The target is a cold shock protein of the CspA family, from Actinomycetes.

Target sequence: MSAQQGIVREWHEELGWGVIDAPTVPGGCWAHFSALEMPGYRVLSAGQRVTFVAEAGEQDGFAYRAVSVRPN

Starting binder sequence: LQQYFARIEELRQMLKDNSKDLKALKQIIKQVMALMYIVRALLEKAQREGADPDYIRQLEELDRQLFDLHVQLVKAIKRAEAAIAAQ

Predicted structure:
Amino acid sequence: MSAQQGIVREWHEELGWGVIDAPTVPGGCWAHFSALEMPGYRVLSAGQRVTFVAEAGEQDGFAYRAVSVRPN
Amino acid sequence: LQQYFARIEELRQMLKDNSKDLKALKQIIKQVMALMYIVRALLEKAQREGADPDYIRQLEELDRQLFDLHVQLVKAIKRAEAAIAAQ
């Protein structure tokens, strides 16, 4: 899938995962901290706008998971 | 790299031994995340420098194992938190 815009719903900094919302990923897109393409410590904040690539695939109750995530 | 494979197995055992201990699980997941940063840095460097393909494959395998372990730890932590909230 190609890159798209999303908004971080929640980010669990101590656990290294979170959820990204976008119209193309109903129910939300699960994102692992290792998918974050950023310098330094890989963390996001709720409400943050991101550019991400999603793939279909069940992860922890989500139907989508992130392949890559970049802060805008 | 065998040191990192051995450390992952040690961390897997710690998860098994502490599967209901929220405080221990949070310490274990921090160590797993630290290793993931190290392995990712080594992999990126190896790819950039055109390192031996077997070395790159081993780093990719380490990354895969750490990812799986991290997911297991997230699930274990969520279960432990839910159990405490139900008390």

All structures and outcomes described here are computed predictions, and none has been tested in the laboratory.

What does H70I, in the third helix of the starting binder, do to predicted affinity? It lowers it. H70 lies against the target's G16, H32 and F33 and forms hydrogen bonds with H32 and the backbone of L15. Isoleucine has neither a flat ring nor a side chain that can hydrogen bond, which probably explains why this variant cannot be placed reliably on the target. The starting sequence remains the working design.

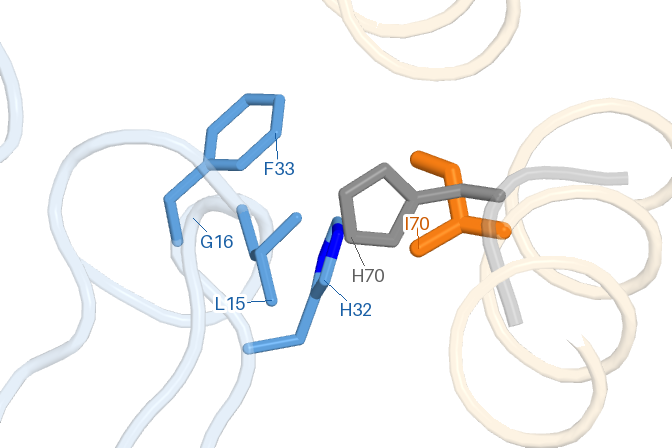
H70I beside target residues L15, G16, H32 and F33, with the old side chain in gray, the new one in orange and the target's residues in blue. Throughout, dashed lines are the polar contacts of just the one model drawn; only those that persist from model to model count as bonds in the text.

How does the binder respond to I8V in its first helix? Predicted affinity stays about the same. Neither isoleucine nor the slightly smaller valine makes lasting contact with the target, so the interface seems to have little to gain or lose. The working design keeps I8.

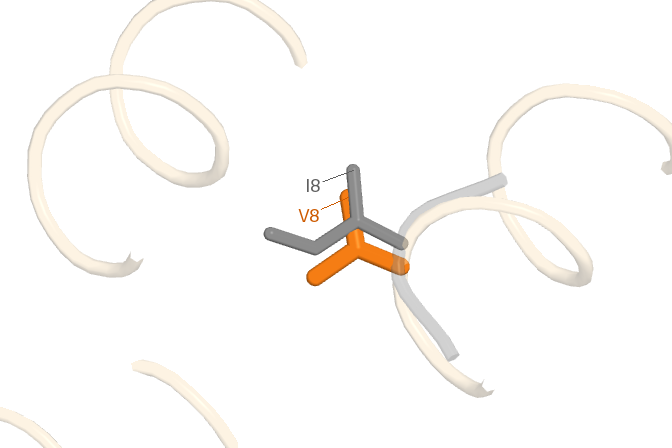
I8V, with no target residue near enough to be drawn.

What happens when H70N puts an amide in the third helix? The mutation is expected to hurt, and the binding arrangement becomes uncertain. Asparagine can form hydrogen bonds, but it is smaller than histidine. It may be unable to reach both the target's L15 backbone and H32 while also covering G16 and F33.

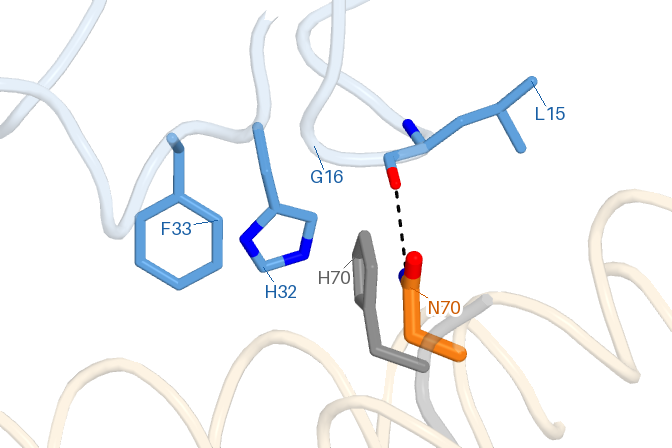
H70N with the target's L15, G16, H32 and F33.

Does M33L, in the second helix, help or hurt? Predicted affinity decreases. The binder's M33 nestles against L15, G16 and F33 of the target, whereas the leucine variant has no well-defined bound position. Both side chains are hydrophobic, so shape is the likely issue: methionine is long and flexible, and may follow a surface that branched leucine cannot.

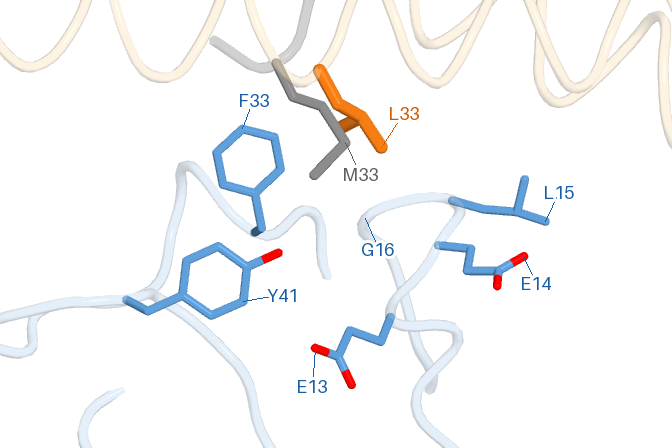
M33L among target residues E13, E14, L15, G16, F33 and Y41.

What is the effect of introducing a negative charge with H70D? It is expected to weaken binding. Histidine's packing and its hydrogen bonds to the target's L15 and H32 give way to a complex too uncertain to interpret. Aspartate is short and costly to shield from water, making it a plausible mismatch for a site bordered by the target's nonpolar L15 and F33.

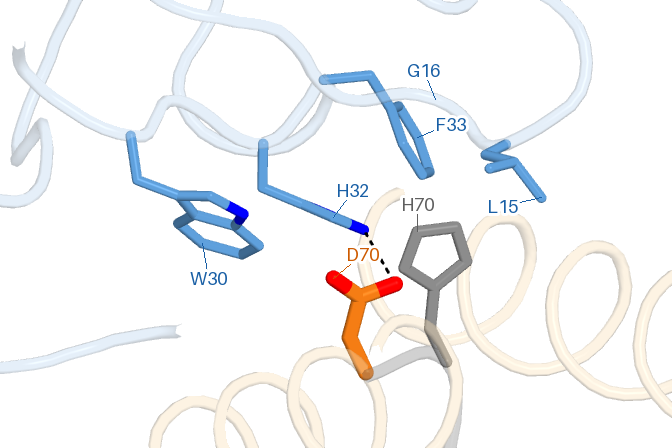
H70D near the target's L15, G16, W30, H32 and F33.

How does I29F, which adds an aromatic ring to the second helix, compare with the working design? Its predicted affinity is lower. I29 makes a hydrophobic contact with the target's L15, and no dependable placement emerges with phenylalanine. The larger, rigid ring may fit poorly in the space that isoleucine occupies.

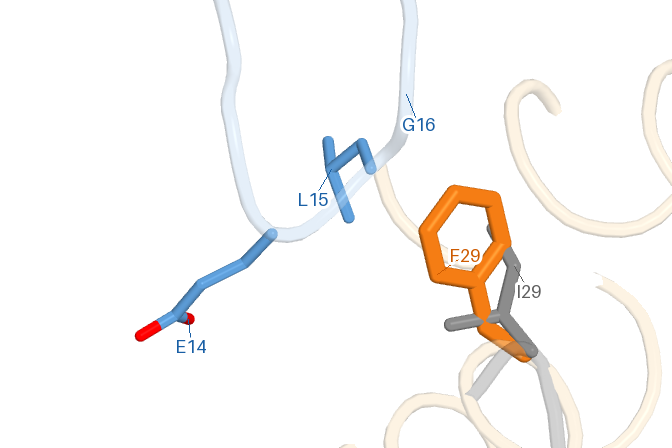
I29F laid onto the working design's pose, with target residues E14, L15 and G16.

What follows from M36L, further along the second helix? Little changes in predicted affinity. M36 touches the target's H32 and F33, while leucine retains only the contact with F33. This suggests that packing against H32 from this position is dispensable. With no clear gain, the mutation is not carried forward.

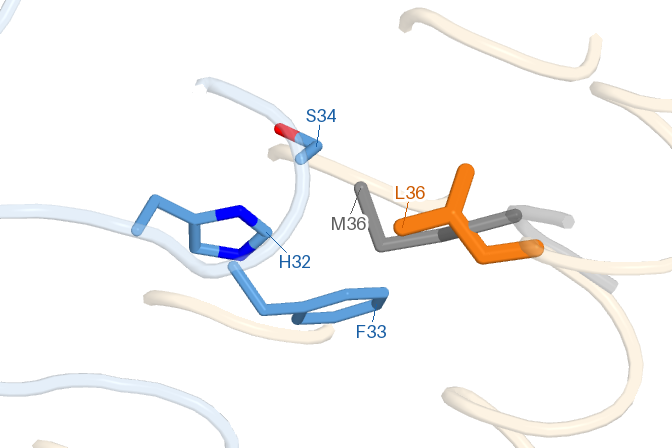
M36L next to the target's H32, F33 and S34.

How does R40Y, trading a charged side chain for an aromatic one in the second helix, fare? It is expected to hurt. R40 hydrogen bonds to the side chain and backbone of the target's S34, although it also brings a positive charge near the target's R42. Tyrosine removes that charge, yet leaves the binder without a clear docking position. Its bulky ring may be hard to accommodate here.

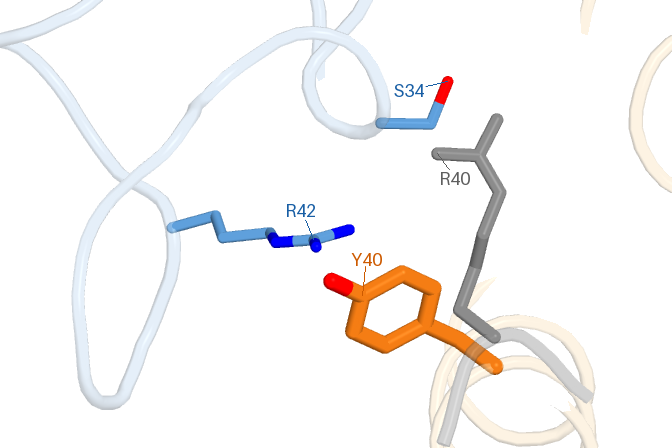
R40Y with target residues S34 and R42.

What about R40P at the same position? Predicted affinity is roughly unchanged. Proline makes no persistent contact with the target, so both the hydrogen bonds to S34 and the likely repulsion from R42 disappear, and these effects may offset each other. Proline also tends to disrupt helices, though no net penalty shows here. The working design retains R40.

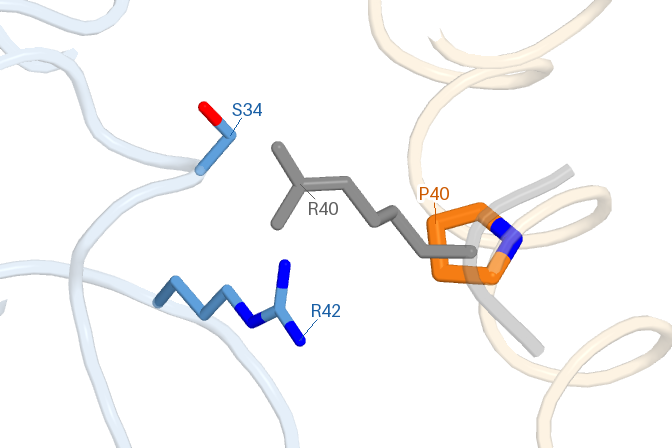
R40P alongside the target's S34 and R42.

What does M33V, which shortens a side chain in the second helix, do? Predicted affinity drops, and the variant's position on the target is unresolved. Valine branches close to the backbone and probably cannot span the target's L15, G16 and F33 as methionine does. Together with M33L, this suggests that hydrophobic character alone is insufficient at binder position 33.

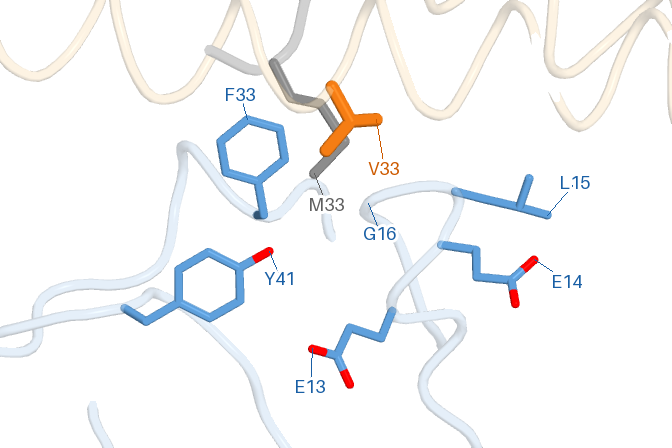
M33V amid the target's E13, E14, L15, G16, F33 and Y41.

How does F67T in the third helix affect the design? The mutation is expected to hurt. F67 rests against the rings of the target's W30 and H32, but the threonine variant yields no trustworthy complex. A small, polar side chain is unlikely to replace the broad surface that phenylalanine offers those rings.

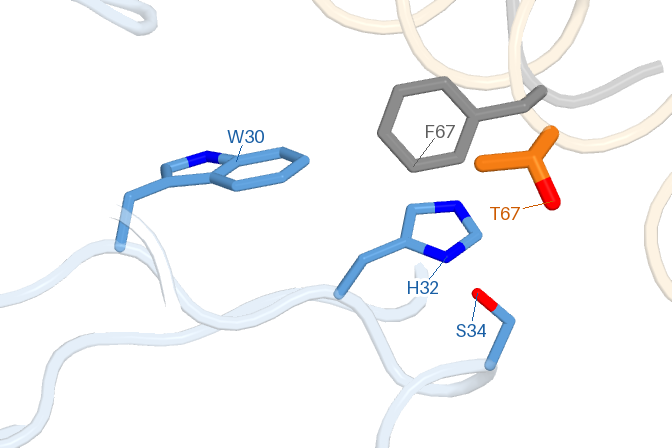
F67T beside target residues W30, H32 and S34.

What results from I77R, toward the end of the third helix? Predicted affinity decreases. I77 lies against the target's L15, as does the binder's I29, and with arginine the binding mode is no longer clear. A long, charged side chain is probably a poor partner for that hydrophobic leucine.

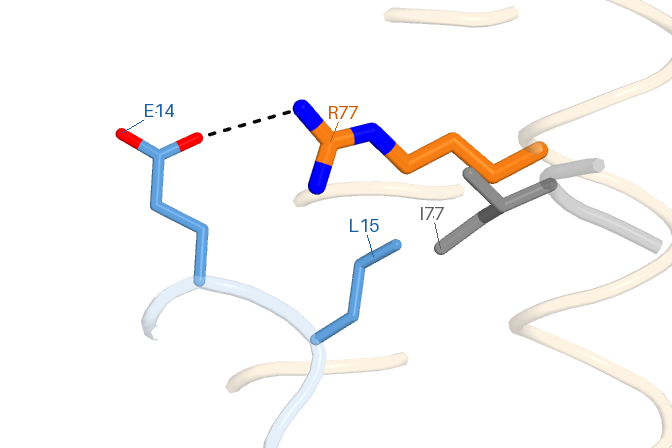
I77R near the target's E14 and L15.

Where does R40T, a small polar replacement in the second helix, leave predicted affinity? About where it was. Threonine gives up arginine's hydrogen bonds to the target's S34 and only grazes R42. As with proline, relief from charge repulsion may balance the lost bonds. The working design is still the starting sequence.

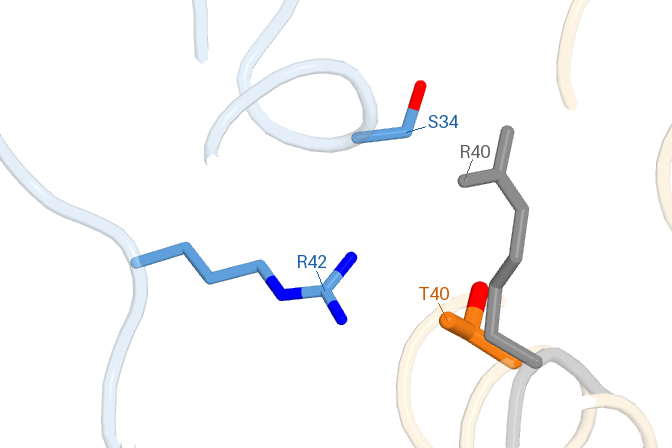
R40T facing target residues S34 and R42.

What happens when M36H brings an imidazole ring into the second helix? Predicted affinity increases. Methionine contacts the target's H32 and F33, whereas histidine contacts only F33, and the binder's R40 also loses its hydrogen bond to the backbone of the target's S34. A favorable meeting of the histidine and phenylalanine rings is possible, but the contacts alone do not explain the gain. M36H joins the working design.

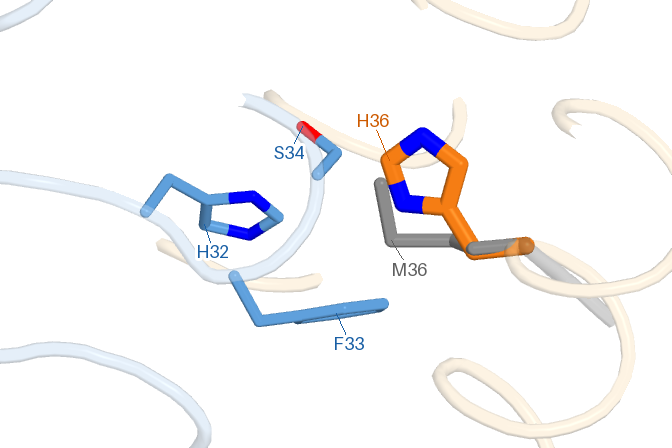
M36H with the target's H32, F33 and S34.

With H36 now in the binder, how does H70I turn out? Predicted affinity falls sharply. Isoleucine again cannot supply histidine's hydrogen bonds to the target's H32 and L15 backbone, and no reliable bound structure is obtained. The change at binder position 36 does not appear to reduce the need for H70, which stays.

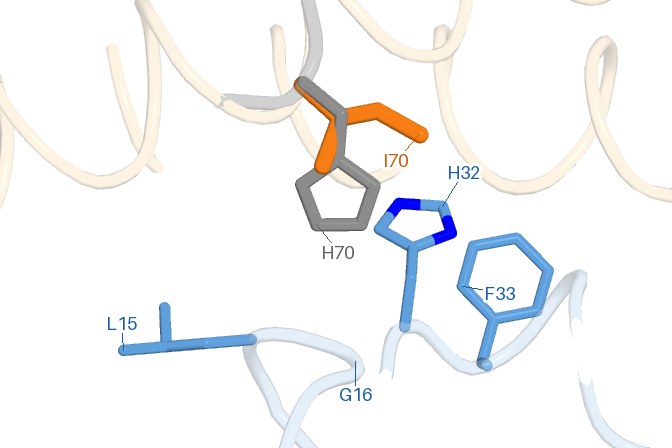
H70I superimposed on the working design's pose, with target residues L15, G16, H32 and F33.

What does exchanging a ring for an amide, through H36Q, do in the second helix? It is expected to hurt. Glutamine still touches the target's F33, but in the third helix the binder's H70 loses contact with F33, and its V71 with the target's W30. Position 36 may therefore influence how the neighboring helix sits on the target. H36 is retained.

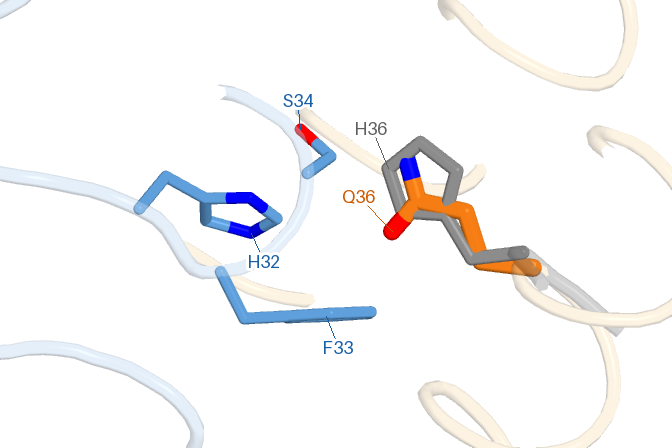
H36Q next to target residues H32, F33 and S34.

How does R40L, an aliphatic replacement in the second helix, fare? It is expected to help greatly. In the working design, R40 presses against the target's S34 with its charge close to R42. Leucine preserves the S34 contact without the like charge. Since proline, threonine and tyrosine also remove the charge but bring no gain, a good nonpolar fit probably matters too, although those variants lack H36. The working design now carries M36H and R40L.

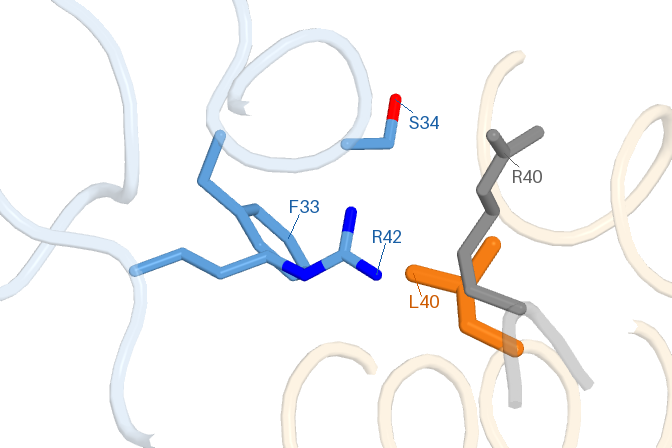
R40L beside the target's F33, S34 and R42.

What is the effect of Y37R, which places a positive charge in the second helix? Predicted affinity holds about level. Y37 lies against the target's F33, Y41 and R42 and hydrogen bonds to the R42 backbone. Arginine keeps the contacts with F33 and Y41 and hydrogen bonds to Y41 instead, apparently an even exchange. The working design keeps Y37.

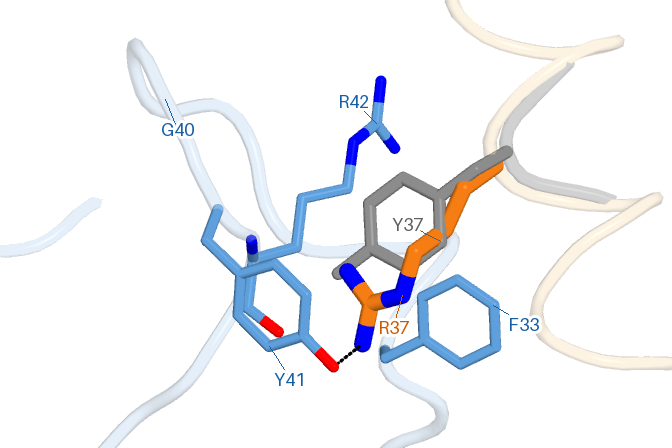
Y37R among target residues F33, G40, Y41 and R42.

What does V74L, which lengthens a side chain in the third helix, do? Predicted affinity increases substantially. Valine touches only the target's W17, while leucine reaches both W17 and L15. The extra length probably fills space between these two hydrophobic residues, and leucine is also generally better suited to a helix. V74L is carried forward.

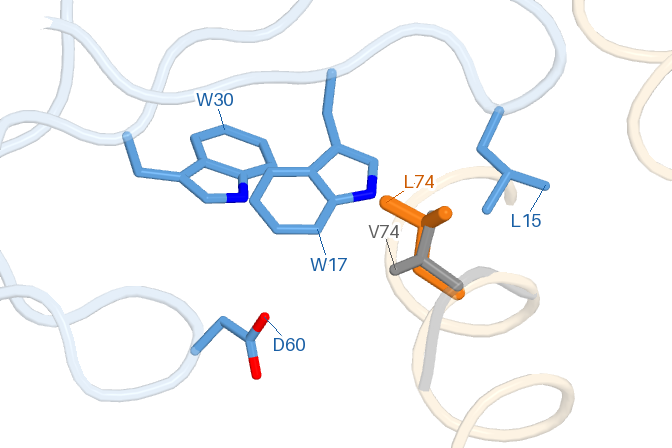
V74L with the target's L15, W17, W30 and D60.

The best design overall combines M36H, R40L and V74L. Its predicted affinity is far higher than that of the starting binder, and its interface is modelled with confidence.

Final binder sequence: LQQYFARIEELRQMLKDNSKDLKALKQIIKQVMALHYIVLALLEKAQREGADPDYIRQLEELDRQLFDLHVQLLKAIKRAEAAIAAQ

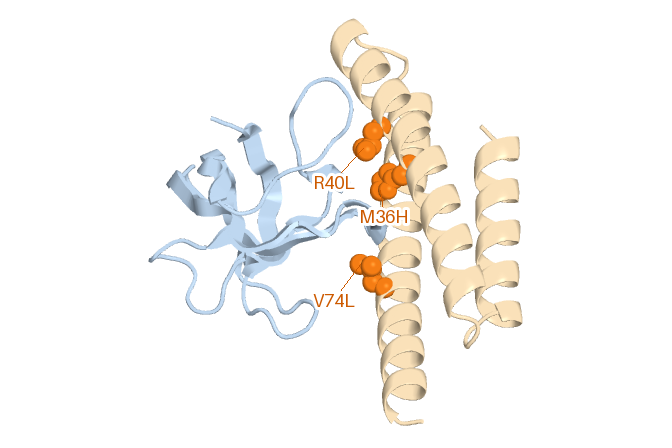
The whole final complex, with the target in pale blue, the binder in pale orange and the side chains that differ from the start as orange spheres.

The predictions favor a binder whose second and third helices cover the target's L15, W17, W30, H32 and F33 with closely fitting side chains. On the second helix, that means I29 against L15, a flexible M33 across L15, G16 and F33, and histidine at 36 against F33. Position 40 does best with a medium-sized nonpolar leucine, which touches the target's S34 and R42 in the final complex. Position 37 accepts tyrosine or arginine, both long enough to meet the target's F33 and Y41.

On the third helix, the predictions favor an aromatic F67 against the target's W30 and H32, leucine at 74 bridging L15 and W17, and histidine at 70, which combines ring packing with hydrogen bonds to H32 and the L15 backbone. In the final complex, the binder's V71 also touches the target's Q59, and its K78 forms a salt bridge with D60, though neither position is varied.

The changes to avoid, by these predictions, are replacing H70, putting branched side chains at binder position 33 or bulky rings at 29 and 40, trading H36 for glutamine, and shrinking F67 to a small polar residue. Arginine at 77 is also disfavored, although I77 is not among the contacts of the final interface.